Student: What surface does this nanobody cover on its target, a DUF465 domain-containing protein from Undibacterium? Both chains are numbered sequentially, without an antibody scheme.

Target: MDRIASMLPDLIQDLENFQRVLSELAIEEFELRKIESALEARSAHPANFPDLAKKRAQVSALKEAAAHLHSRLSGRIEQRQRDLFDQMPTFH

Starting nanobody: QVQLQESGGGLVQAGGSLRLSCTYSGQIYLVIAMGWFRQAPGKERETVATISLGSGRTQYADAVKGRFTISRDNAKDTVYLEMNSLKPEDTAVYYCASRLVYNYGPEFENWGQGTQVTVSS

Structure prediction before any mutation:
């Protein structure tokens, strides 16, 4: 069985999870930025956004999740690249 | 869900060293931090060390600073606790626990079954 074909489902799942987290982060950051801009311009009051603390915490948690998934994916790709490189003749 | 499995506990003499491991599996994309906690007989469970899986930032209880090191290997979905200069007071059941990305309440949920660490004099 092709070794590359057996790796693809795991890599695809990792990339889909990463993309999902990044997409959710972009939406939440955009919404948070709008709220913070309105507060800075004094066109709204913090009491108008009772979930502001929760939204800030969610954005922070999504950033941590994205960083974790990036580190995990990078580490797994580097290990596979190293394995392939160690098996190949040196031409450079 | 996320499943946790501790290993590496045992009996060790005072002054000795031990390394605990915690492997997490399942929906690992939900996990943003891991921690080690301990509970000695007749005492409440206490935090030993925590690590952010993204940034690698760590925190330690005062009682273990300089003797214990928490670390992570994100490629292996594993967190370690290296315990050096062990004392009889370190005797406890050690638990790993995870913090999930959508948890707005208590810092850590999802707990392992625990591994016994016994330090003899």

Tutor: It covers a helical face, where the target's nonpolar A61, L62 and A65 lie among polar E24, E64, H68 and R72. Every structure and binding effect we discuss is computed, not measured. Each design makes substitutions in the running best, initially the starting nanobody.

Student: Does L53Y disrupt association with the target?

Tutor: Yes, severely, in the prediction. Binder L53, in CDR2, rests against target H68. With tyrosine no reliable pose emerges, perhaps because the ring is too bulky.

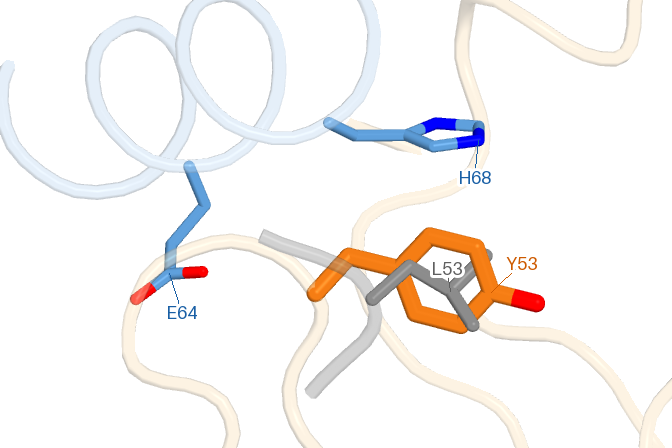
L53Y laid onto the earlier pose near target E64 and H68, with the old side chain gray, the new orange and target residues blue. Dashes in these pictures mark polar contacts in a single prediction; the text counts only contacts that most of the models share.

Student: Are Y29N, V31N, S52N and V101I together favourable or unfavourable?

Tutor: Strongly unfavourable, as modelled, with no dependable pose. Binder Y29 and V101 lie against nonpolar target residues, while V31's backbone and S52 hydrogen-bond to target H68 and E64. No single substitution can be blamed.

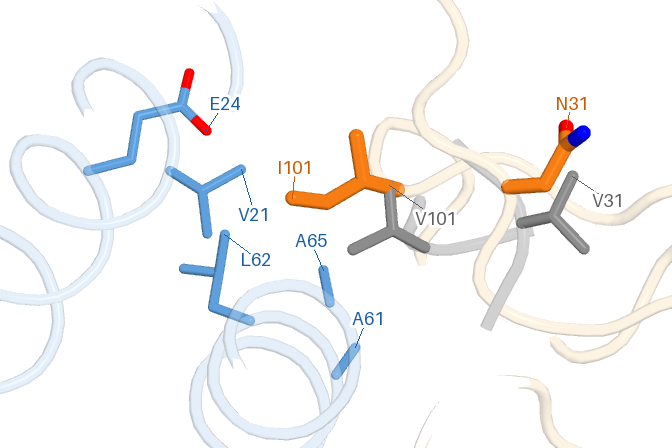
V101I and V31N with target V21, A61, L62 and A65.

Student: Does Y102N improve binding?

Tutor: No, predicted binding worsens and the pose becomes uncertain. Binder Y102, in CDR3, hydrogen-bonds to target E24, which the shorter asparagine may not reach.

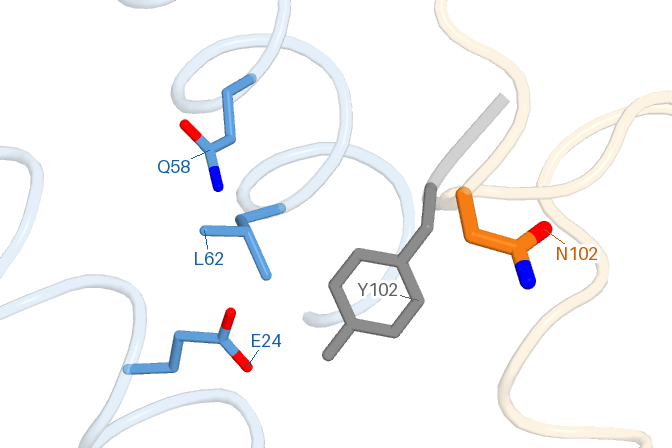
Y102N with target E24, Q58 and L62.

Student: What is expected of I28T, I32L, Y102H and Y104F?

Tutor: Binding is likely much impaired, and no clear pose forms. The isoleucines touch target R72 and the patch around A61. The tyrosines hydrogen-bond to target E24 and Q58, so losing their hydroxyls may contribute.

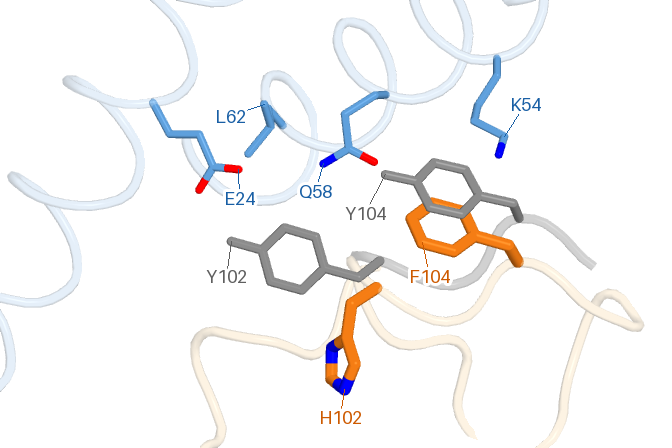
Y104F and Y102H laid onto the earlier pose near target E24, K54 and Q58.

Student: Do R99L and Y102S do anything to binding?

Tutor: Yes, they greatly weaken predicted binding, leaving the pose unresolved. Binder R99 has no stable target contact, while serine probably falls short of target E24. Their effects aren't separated.

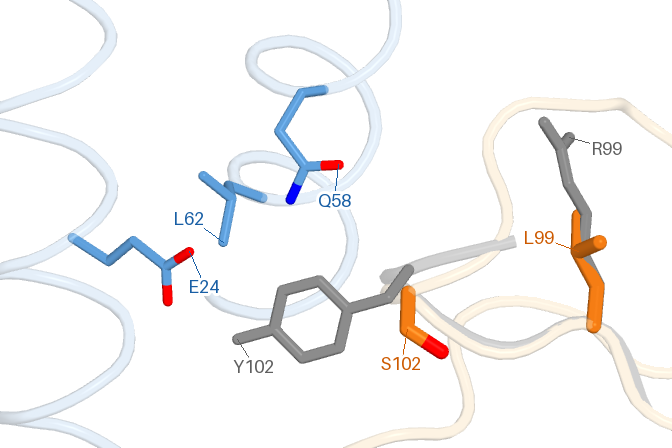
Y102S and R99L laid onto the earlier pose near target E24, Q58 and L62.

Student: How does V31L compare with the running best?

Tutor: It outperforms it in predicted affinity and takes its place. Either residue at this CDR1 position hydrogen-bonds to target H68 through its backbone, so the contacts don't explain the gain.

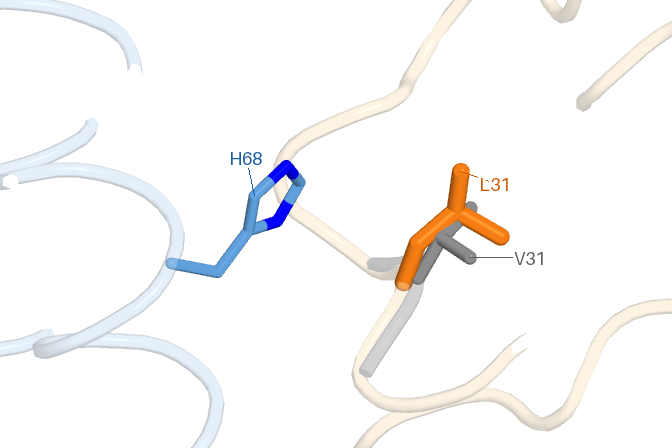
V31L beside target H68.

Student: Do S55R and N103R disrupt association?

Tutor: No, they promote it in the model, and both carry forward. Binder R55 keeps the backbone hydrogen bond to target E64 and adds a salt bridge with it. Binder 103 makes no lasting contact either way, but neither substitution is tested alone here.

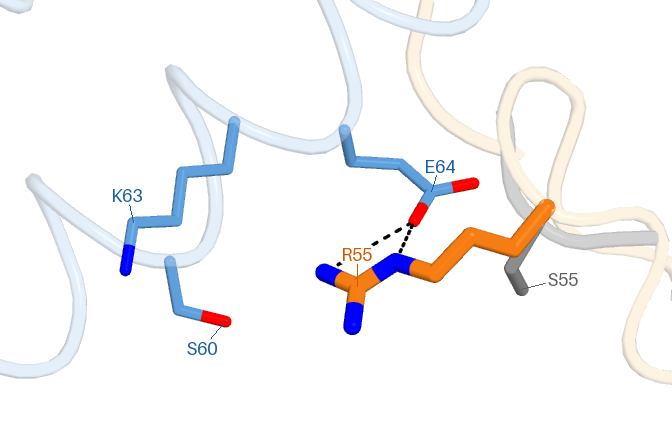
S55R with target S60, K63 and E64.

Student: Are I28T and Y102L favourable or unfavourable?

Tutor: Very unfavourable, by prediction, with no trustworthy pose. Threonine offers target R72 less hydrocarbon to lean on, and leucine cannot hydrogen-bond to target E24. Either could matter.

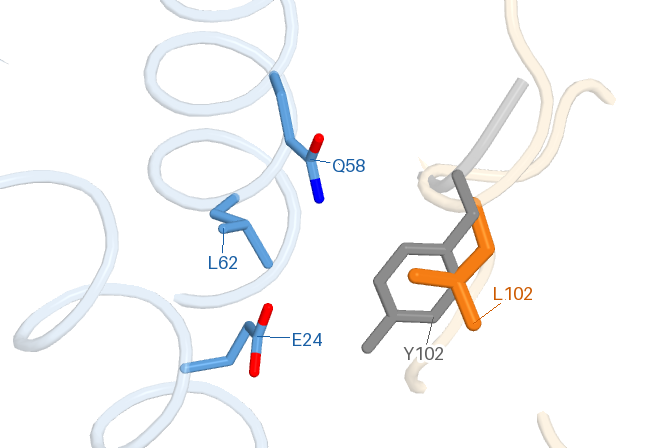
Y102L with target E24, Q58 and L62.

Student: Does L53T improve binding?

Tutor: No, computed binding is far worse and the pose is unsettled. Binder L53 touches target H68 and bonds to E64 through its backbone. Since both a larger and a smaller residue fare badly, leucine's shape probably matters.

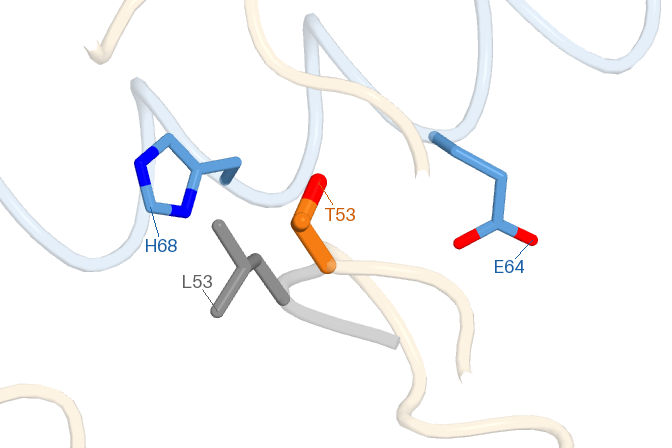
L53T with target E64 and H68.

Student: What is the expected outcome of R55K?

Tutor: Likely comparable, so arginine stays. Lysine keeps the backbone bond and lies against target E64 without the salt bridge, suggesting that the bridge is dispensable.

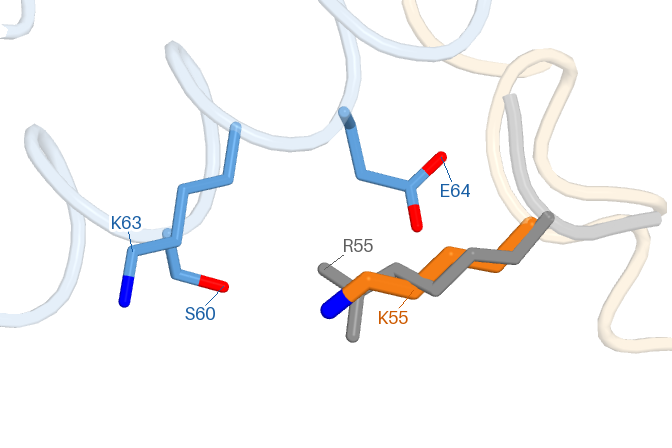
R55K with target S60, K63 and E64.

Student: Do Y29I and L53T affect binding at all?

Tutor: Yes, they weaken it sharply in the model, and no firm pose remains. Binder Y29 contacts target N17 and L69, but L53T does similar damage alone, so we learn little about isoleucine.

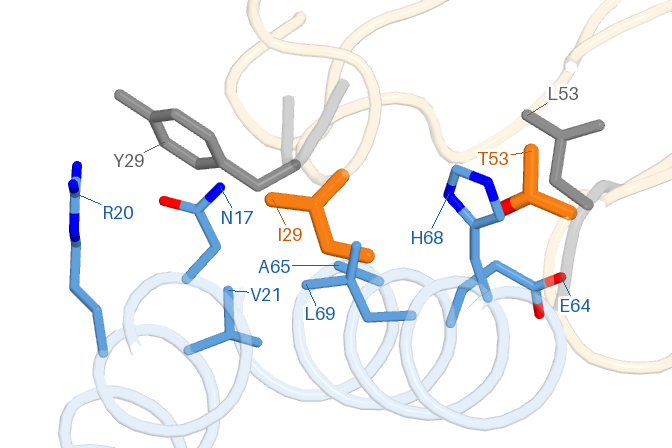
Y29I and L53T laid onto the earlier pose near target N17, H68 and L69.

Student: How do Y29I, L30K, S52T and R55S compare with the running best?

Tutor: They surpass it in predicted affinity, giving a new running best. Binder I29 contacts target N17, R20 and V21, leaving L69. Where L30 had no steady contact, K30 forms a salt bridge with target E24 and lies against L62, suiting lysine's charged tip and hydrocarbon stem.

At target E64, binder T52 keeps contact but loses a hydrogen bond, and S55 swaps the salt bridge for one. Binder L31 now rests on target H68, while Y102 loses its bond to E24. The credit belongs to the set.

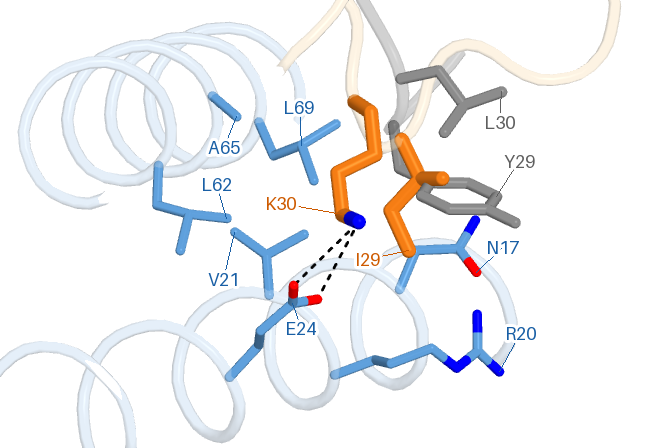
Y29I and L30K with target N17, R20, V21, E24 and L62.

Student: Do I29Y, K30L, T52S and Y102N disrupt association?

Tutor: Yes, heavily, as predicted. Binder Y29 regains target L69 and S52 its bond to E64, but the salt bridge to target E24 disappears, as do bonds from binder G54 and S55 to E64. Binder 102 only grazes target Q58 either way. The lost bridge is one plausible cause.

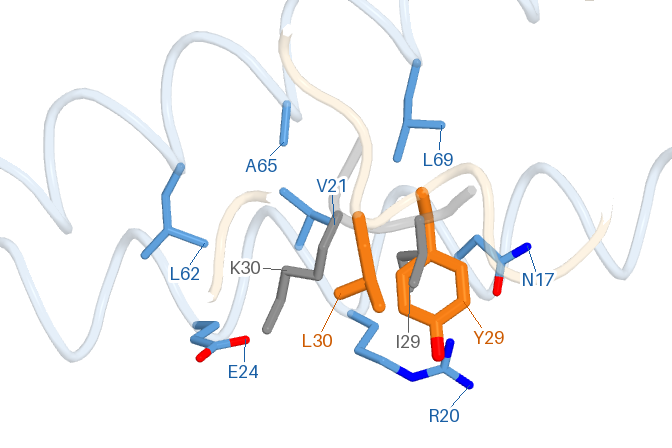
I29Y and K30L with target N17, V21, E24 and L69.

Student: Are I29Q, L31H, S55R and V101H favourable or unfavourable?

Tutor: Highly unfavourable in the model, with no credible pose. Three nonpolar contact residues turn polar, including binder V101 against target A61 and L62. Burying polar groups may be costly, though none is isolated here.

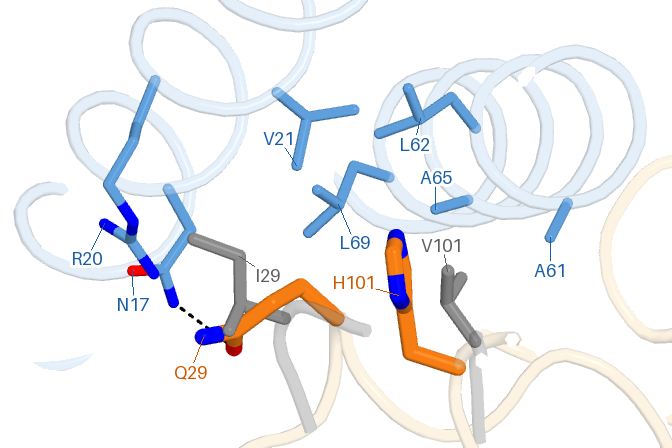
I29Q and V101H with target N17, V21, A61 and L62.

Student: Does L53K improve binding?

Tutor: No, predicted binding is much worse. Lysine still touches target H68, so contacts alone don't explain it. It may simply fit less well than leucine's nonpolar fork.

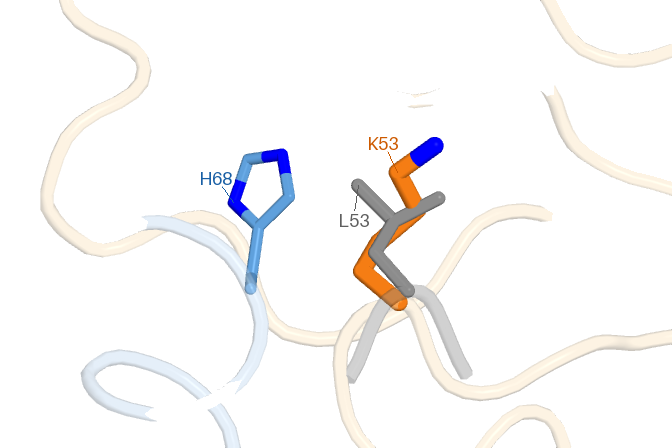
L53K beside target H68.

Student: What should I expect from L31I and I32L?

Tutor: Likely a large impairment. Binder I31 loses the backbone bond and scarcely reaches target H68, while L32 loses target A65. The salt bridge from binder K30 goes too, and I29 shifts from target R20 and V21 to L69. Moving the side-chain branches seems to displace CDR1.

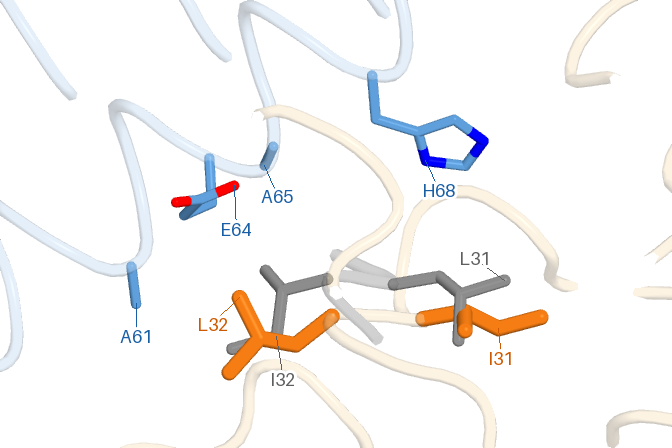
I32L and L31I with target A61, E64, A65 and H68.

Student: Does I29Q do anything to binding?

Tutor: Not really, it is predicted to be neutral, so isoleucine stays. Glutamine keeps target N17 but loses R20 and V21, while binder T52 gains a hydrogen bond to target E64. Position 29 appears tolerant.

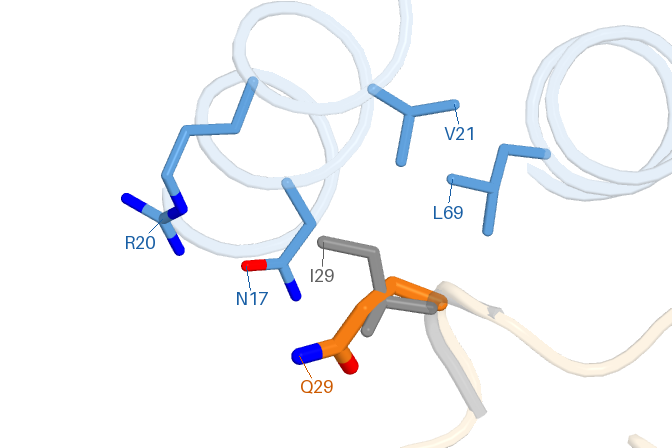
I29Q with target N17, R20, V21 and L69.

Student: How do K30R and S55D compare with the running best?

Tutor: They fall far short in predicted affinity, with no convincing pose. Aspartate puts a negative charge beside target E64, probably repelling it, and arginine may fit between target E24 and L62 less well than lysine. Either could be responsible.

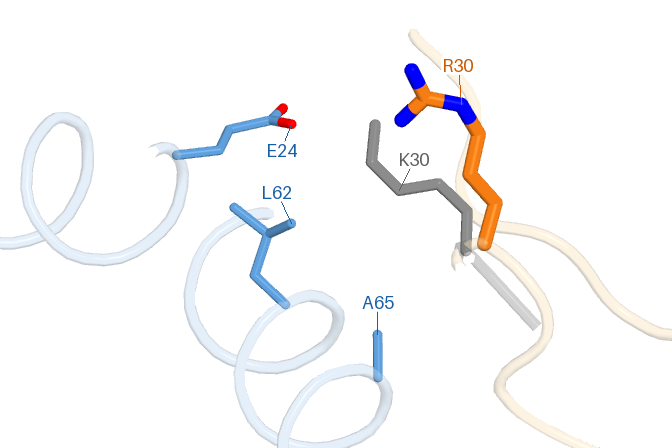
K30R laid onto the earlier pose near target E24, L62 and A65.

Student: Which design is best overall?

Tutor: The one carrying Y29I, L30K, V31L, S52T and N103R. It is predicted to bind far better than the start, with moderate confidence in its interface.

Its sequence: QVQLQESGGGLVQAGGSLRLSCTYSGQIIKLIAMGWFRQAPGKERETVATITLGSGRTQYADAVKGRFTISRDNAKDTVYLEMNSLKPEDTAVYYCASRLVYRYGPEFENWGQGTQVTVSS

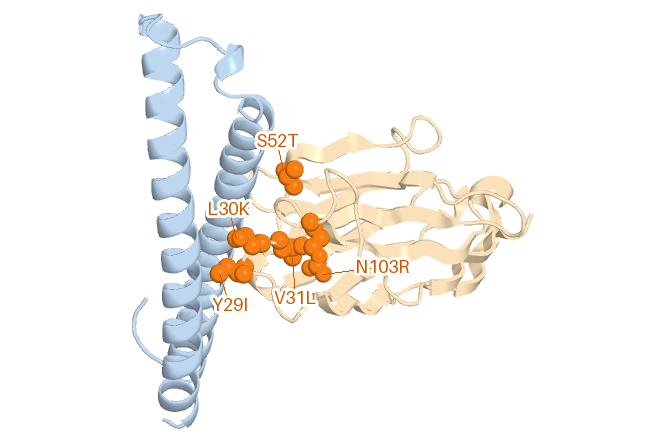
The final complex, with the target pale blue, the binder pale orange and side chains that differ from the start as orange spheres.

Student: So what does this target want from a binder?

Tutor: The predictions favor leucines at binder 31 and 53 against target H68, and nonpolar I32 and V101 over the patch around target A61. They favor lysine at binder 30 for target E24, though that evidence comes from combined substitutions. Target E64 takes backbone bonds from binder 54 and 55, with serine, arginine or lysine at 55 in well-faring designs. Binder I28 and framework N74 and D77 hold target R72, although the framework pair is never varied.

Binder 29 accepts isoleucine or glutamine. The predictions argue against replacing L53, swapping the branching at 31 and 32 together and, less certainly, placing an acid near target E64. They also favor keeping binder Y102, since every design replacing it fares worse, even though it has little contact in the final model.